The surface we are looking at is an exposed β-strand, with neighboring loops and a short helix nearby. It belongs to AF_1993, an uncharacterized protein from Archaeoglobus fulgidus, and a 93-residue minibinder covers it.

Here is the target: NYYYEANYDKELVAYDEGVFNDRVHFTSELLGPGTYRIIAGGTGIVEDIEIIDRSGNVVAKHEDTTNLLYGSSNSFVVRVNYAPPNPGEEYEATIEIYRYVEK

And here is the starting binder: SKVRIVIKITADSAEEAWRLLVEILRFAIELARKLGIFLRYRIKFEDGRFEIEIFVEAEDPEVAREFAKKIEQLAREIADQMGVKVEITIEVE

A model of the two together, with the target as the first chain:
Amino acid sequence: NYYYEANYDKELVAYDEGVFNDRVHFTSELLGPGTYRIIAGGTGIVEDIEIIDRSGNVVAKHEDTTNLLYGSSNSFVVRVNYAPPNPGEEYEATIEIYRYVEK
Amino acid sequence: SKVRIVIKITADSAEEAWRLLVEILRFAIELARKLGIFLRYRIKFEDGRFEIEIFVEAEDPEVAREFAKKIEQLAREIADQMGVKVEITIEVE
């Protein structure tokens, strides 16, 4: 994991944060081909991280991690879905997306 | 046609497993480029093991099958040379 980062520089390409009390999502702009690290954080529940192709189709849904290392030879959009820990409960949500560039 | 290749890597060290993973991924990216196909991948590290999932979508099923065969051959060859254990699963749709 850190070994990959030691051989590549990473560039922050998306960041957002907020306080919410209902279901919300973060949707990135169209990201170009490459390798990305997607980190979903905060005190809310991260339900999934979705990968959406250029046509708007969900091509992958990741429910098993909040720190996803993902790549593509084509452009895609990232959507992260959040939910409150309990109905109506206020929570923090953060999203960071890094692109890896070869040194 | 869709192909999903899962390679689970068990090695004596994370460094060895990572080296094998990088070689496989570099080859896969170049092969996908040559075949003109879309490549997606996910890398996981769980329970001291590296796993790479490679997803390929090609209109021609023969191209998808060729990609999967070449990746498996390469992964097993390098793993044998390094003395690293791999488990490879290929699903074709």

The binder's second strand pairs with the target's backbone from Leu69 to Ser73, while its first helix meets the target's helix. Nothing here has been assayed: the structures and every effect on binding are a model's predictions. Each step mutates the best design so far, which we'll call the parent.

## Step 1: Lysine at 39

We begin on the binder's pairing strand, with lysine in place of Leu39, and the predicted interaction is greatly weakened. Leu39 hydrogen-bonds through its backbone to the target's Ser73. Lysine has the same backbone, yet the binder can no longer be placed reliably, so those bonds alone don't explain the loss.

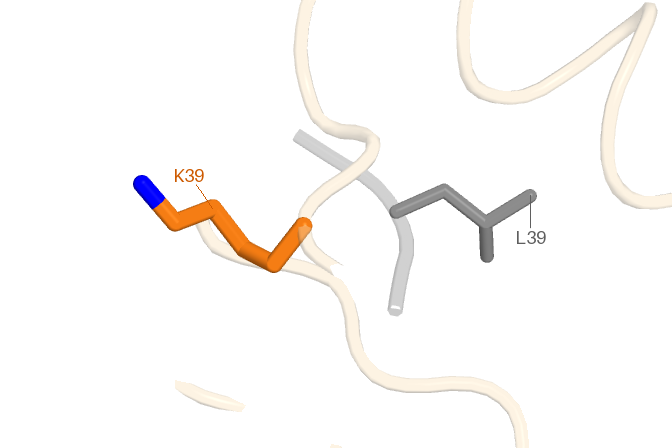
Lysine in place of Leu39, with the old binder laid onto the new pose; old side chains are gray, new ones orange, and target residues, where drawn, blue. Throughout, dashed lines are the polar contacts of just the one model drawn; only those that persist from model to model count as bonds in the text.

## Step 2: Glutamine at 39

Glutamine in place of Leu39 is also highly unfavorable for predicted binding. Again no dependable pose emerges. Since glutamine is uncharged, the likelier problem in both cases is losing a hydrophobic side chain. Leucine stays.

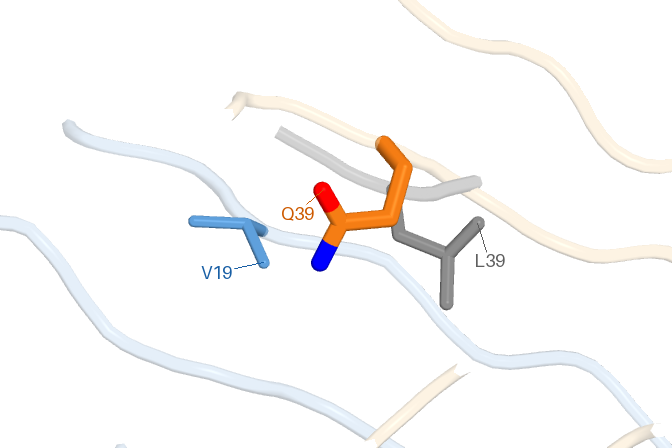
Glutamine in place of Leu39, with the old binder laid onto the new pose and the target's Val19 shown.

## Step 3: Arginine at 46

As far as modelled binding goes, arginine in place of Glu46 is neutral. The glutamate has no lasting partner on the target, whereas arginine forms a salt bridge with the target's Asp64. The parent's Arg42 and Lys44 already pair with that aspartate, so a third positive charge may add little. We keep the parent.

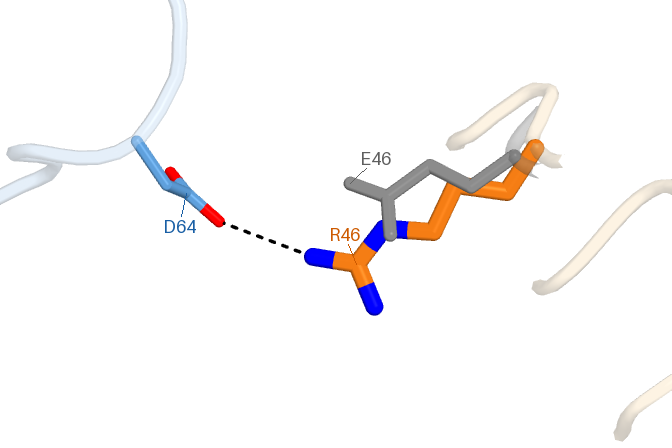
Arginine in place of Glu46, with the target's Asp64.

## Step 4: Isoleucine at 39

With isoleucine in place of Leu39, the computed interaction is strengthened, and we have a new parent. The backbone bonds to the target's Ser73 are unchanged. Isoleucine is still hydrophobic, and its branching next to the backbone suits β-strands, so it may steady the strand for pairing.

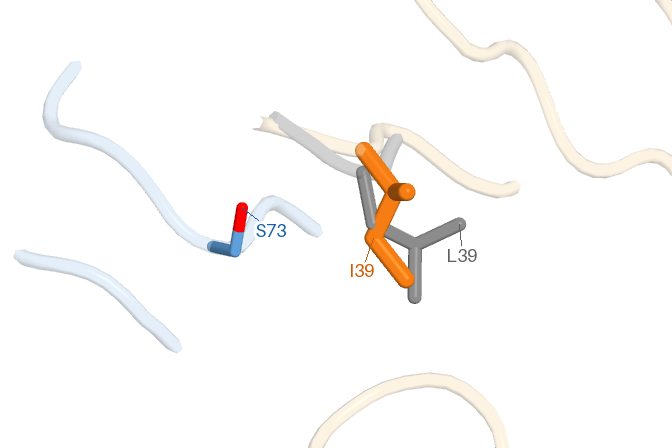
Isoleucine in place of Leu39, with the target's Ser73.

## Step 5: Tyrosine at 40

Tyrosine in place of Arg40 is favorable for predicted binding, and we carry it forward. Arginine lies against the target's Val59 and Tyr70, hydrogen-bonding to the latter. Tyrosine gives up that bond but keeps both neighbors, reaches the target's Ile51 and Ser72, and hydrogen-bonds to its Asn74. The binder residues on either side gain hydrogen bonds too. A ring seems to suit this largely hydrophobic patch.

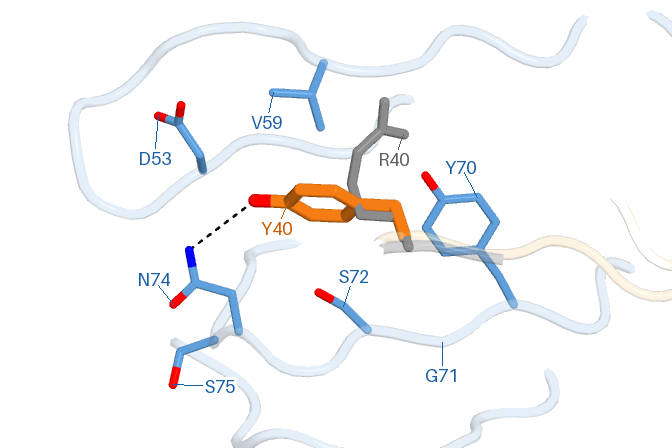
Tyrosine in place of Arg40, with target residues including Val59, Tyr70, Ser72 and Asn74.

## Step 6: Leucine at 18

Now to the binder's first helix. For expected binding, leucine in place of Trp18 is neutral. Tryptophan rests on the target's Tyr4 and Leu69, while leucine meets its Tyr3, Tyr4 and Asn7. Other contacts form near the target's amino terminus, but the binder's Tyr40 loses its hydrogen bond. Gains and losses may cancel, and the parent stands.

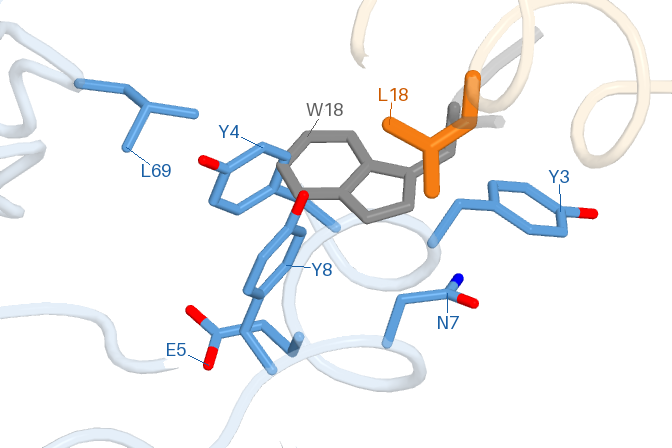
Leucine in place of Trp18, near the target's Tyr3, Tyr4, Asn7 and Leu69.

## Step 7: Threonine at 41

In the variant with threonine in place of Tyr41, the modelled interaction is much weaker. This tyrosine, in the middle of the pairing strand, hydrogen-bonds to the target's Gly34 backbone and Thr35, and lies across its Thr35, Gly71 and Ser72. With threonine, the binder's placement becomes uncertain. Threonine has a hydroxyl too, but presumably lacks the reach and breadth. Tyrosine stays.

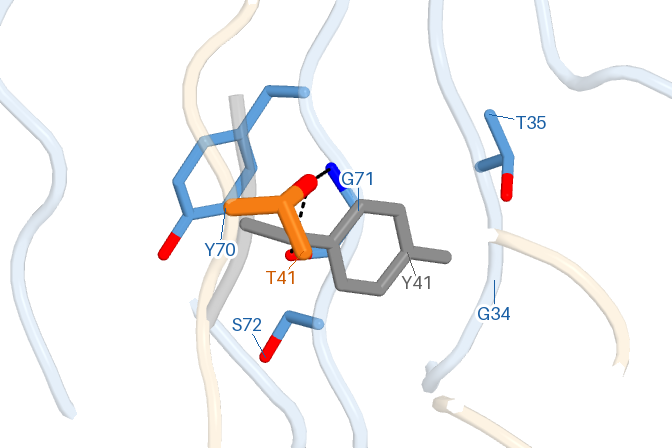
Threonine in place of Tyr41, near the target's Gly34, Thr35, Gly71 and Ser72.

## Step 8: Valine at 18

Valine in place of Trp18 is predicted to favor binding, and it joins the parent. Valine touches the target's Tyr3 and Tyr4, leaving its Leu69. The binder's Leu21 and Ile43 now reach that same Tyr4, although its Val22 loses a contact and its Tyr40 a hydrogen bond. Perhaps a side chain smaller even than leucine lets the surrounding residues settle closer.

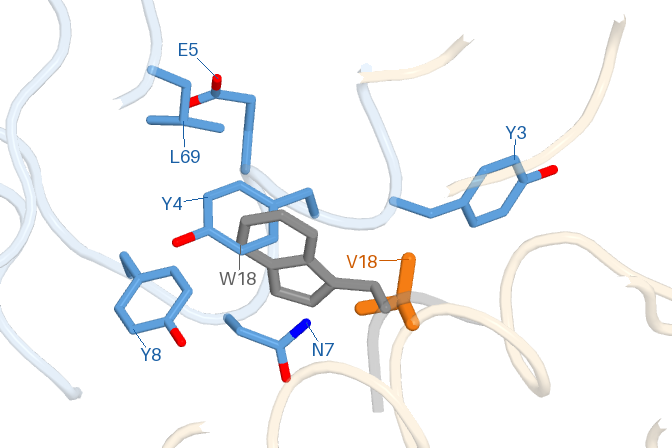
Valine in place of Trp18, near the target's Tyr3, Tyr4 and Leu69.

## Step 9: Positions 18 and 38

Here we combine leucine in place of Val18 with histidine in place of Phe38, and for computed binding the pair is detrimental. Both positions keep their target partners: Tyr3 and Tyr4 for the first, Asn74 for the second. Despite gains elsewhere, the binder's Ala14, Leu21 and Ile43 lose contact with those tyrosines. Leucine may prop the helices apart, but we can't separate its effect from histidine's. Neither is kept.

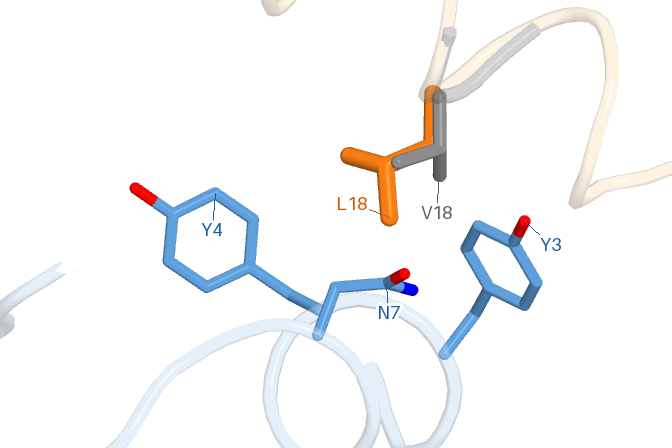
Leucine in place of Val18, with the target's Tyr3, Tyr4 and Asn7.

## Step 10: Positions 29 and 43

With valine in place of Ile29 and leucine in place of Ile43, the predicted interaction is sharply weakened. In the parent's helix, Ile29 makes no consistent target contact. On its strand, Ile43 touches the target's Tyr4 and Leu69 and pairs with the latter's backbone. The variant has no trustworthy pose and is dropped. Leucine may suit the strand less well, though either mutation could be responsible.

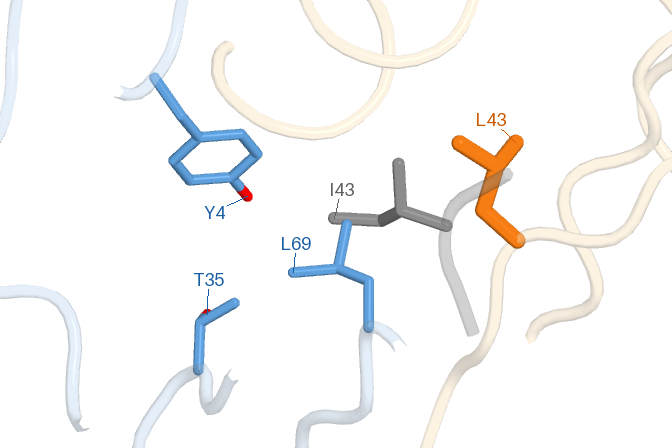
Leucine in place of Ile43, with the target's Tyr4, Thr35 and Leu69.

## Step 11: Positions 29 and 40

Valine in place of Ile29, together with methionine in place of Tyr40, is unfavorable for modelled binding. Position 29 still has no regular target partner. Methionine keeps the target's Val59 and Tyr70 but misses its Ser72, and the binder's Arg42 slips off that Tyr70. This fits a preference for the ring, though valine may share the blame. The parent is unchanged.

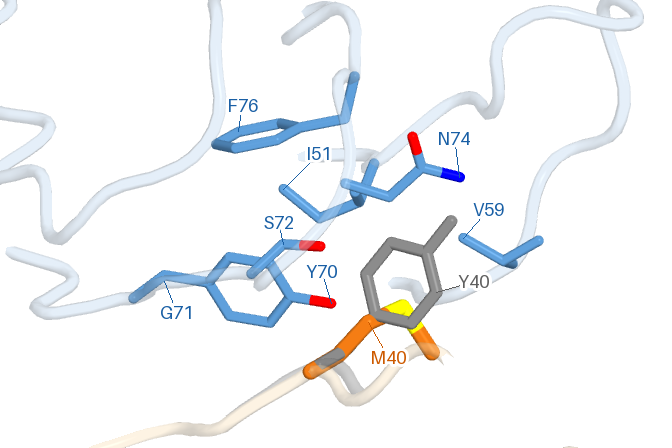
Methionine in place of Tyr40, near the target's Val59, Tyr70 and Ser72.

## Step 12: Positions 29 and 45

As far as predicted binding goes, leucine in place of Ile29 with isoleucine in place of Phe45 is slightly beneficial, and both go forward. Leucine reaches the target's Ser73, which the old side chain doesn't. On the strand, phenylalanine only grazes the target's Asn1, whereas isoleucine sits against its Asn1 and Tyr4. The binder's Leu21 and Phe50 lose contacts, which may limit the gain, and neither mutation can be credited alone.

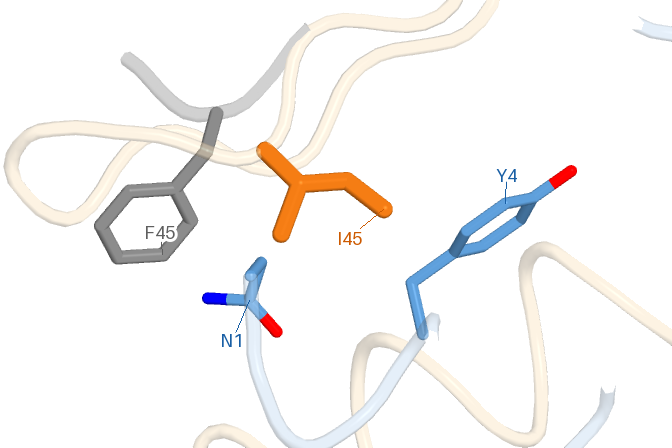
Isoleucine in place of Phe45, with the target's Asn1 and Tyr4.

## Step 13: Methionine at 41

With methionine in place of Tyr41, the computed interaction is severely weakened, so tyrosine remains. As with threonine, there is no reliable pose. Methionine offers length, but no ring to cover the target's Gly71 and no hydroxyl for its Gly34 and Thr35. The site may need both.

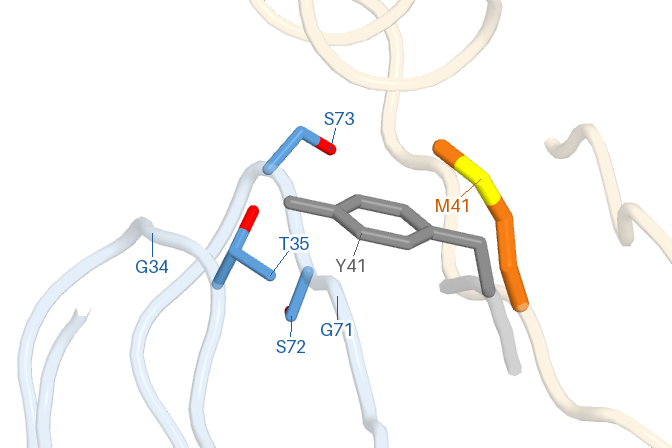
Methionine in place of Tyr41, near the target's Gly34, Thr35, Gly71 and Ser72.

## Step 14: Aspartate at 15

Aspartate in place of Glu15 is neutral for expected binding. Glutamate leans from the binder's helix onto the target's Tyr3, which the shorter aspartate only brushes. The binder's Lys44 gains a salt bridge to the target's Asp64, while packing on the target's Tyr4 thins. These and other shifts seem to balance, and we keep glutamate.

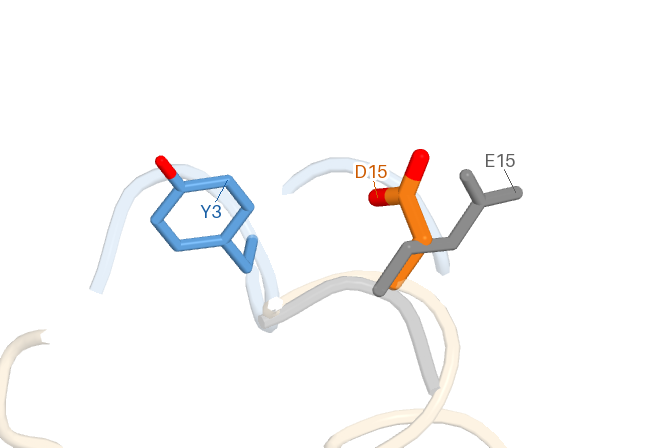
Aspartate in place of Glu15, with the target's Tyr3.

## What this target wants

The best design comes from step 12. It carries Val18, Leu29, Ile39, Tyr40 and Ile45, and is predicted to bind far better than the start, with a confidently modelled interface.

Here is its sequence: SKVRIVIKITADSAEEAVRLLVEILRFALELARKLGIFIYYRIKIEDGRFEIEIFVEAEDPEVAREFAKKIEQLAREIADQMGVKVEITIEVE

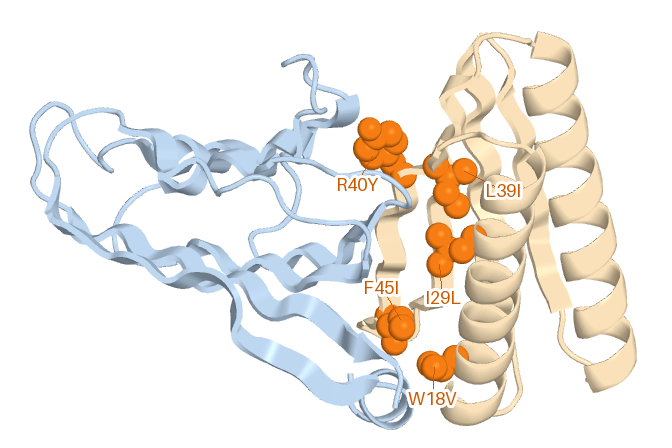
The whole final complex, with the target pale blue, the binder pale orange and side chains that differ from the start as orange spheres.

The predictions favor a binder strand that pairs with the target through positions 39, 41 and 43. They prefer hydrophobic isoleucine at 39, an aromatic ring at 40 over the target's Val59 and Tyr70, and tyrosine at 41 reaching its Gly34 and Thr35. On the binder's helix, they favor a small valine at 18 against the target's Tyr3 and Tyr4. Support for the binder's Leu29, Phe38, Ile43 and Ile45 is less direct, coming from paired mutations.

They show no reward for another positive charge near the target's Asp64, and they argue strongly against putting a polar side chain at binder position 39 or giving up its Tyr41.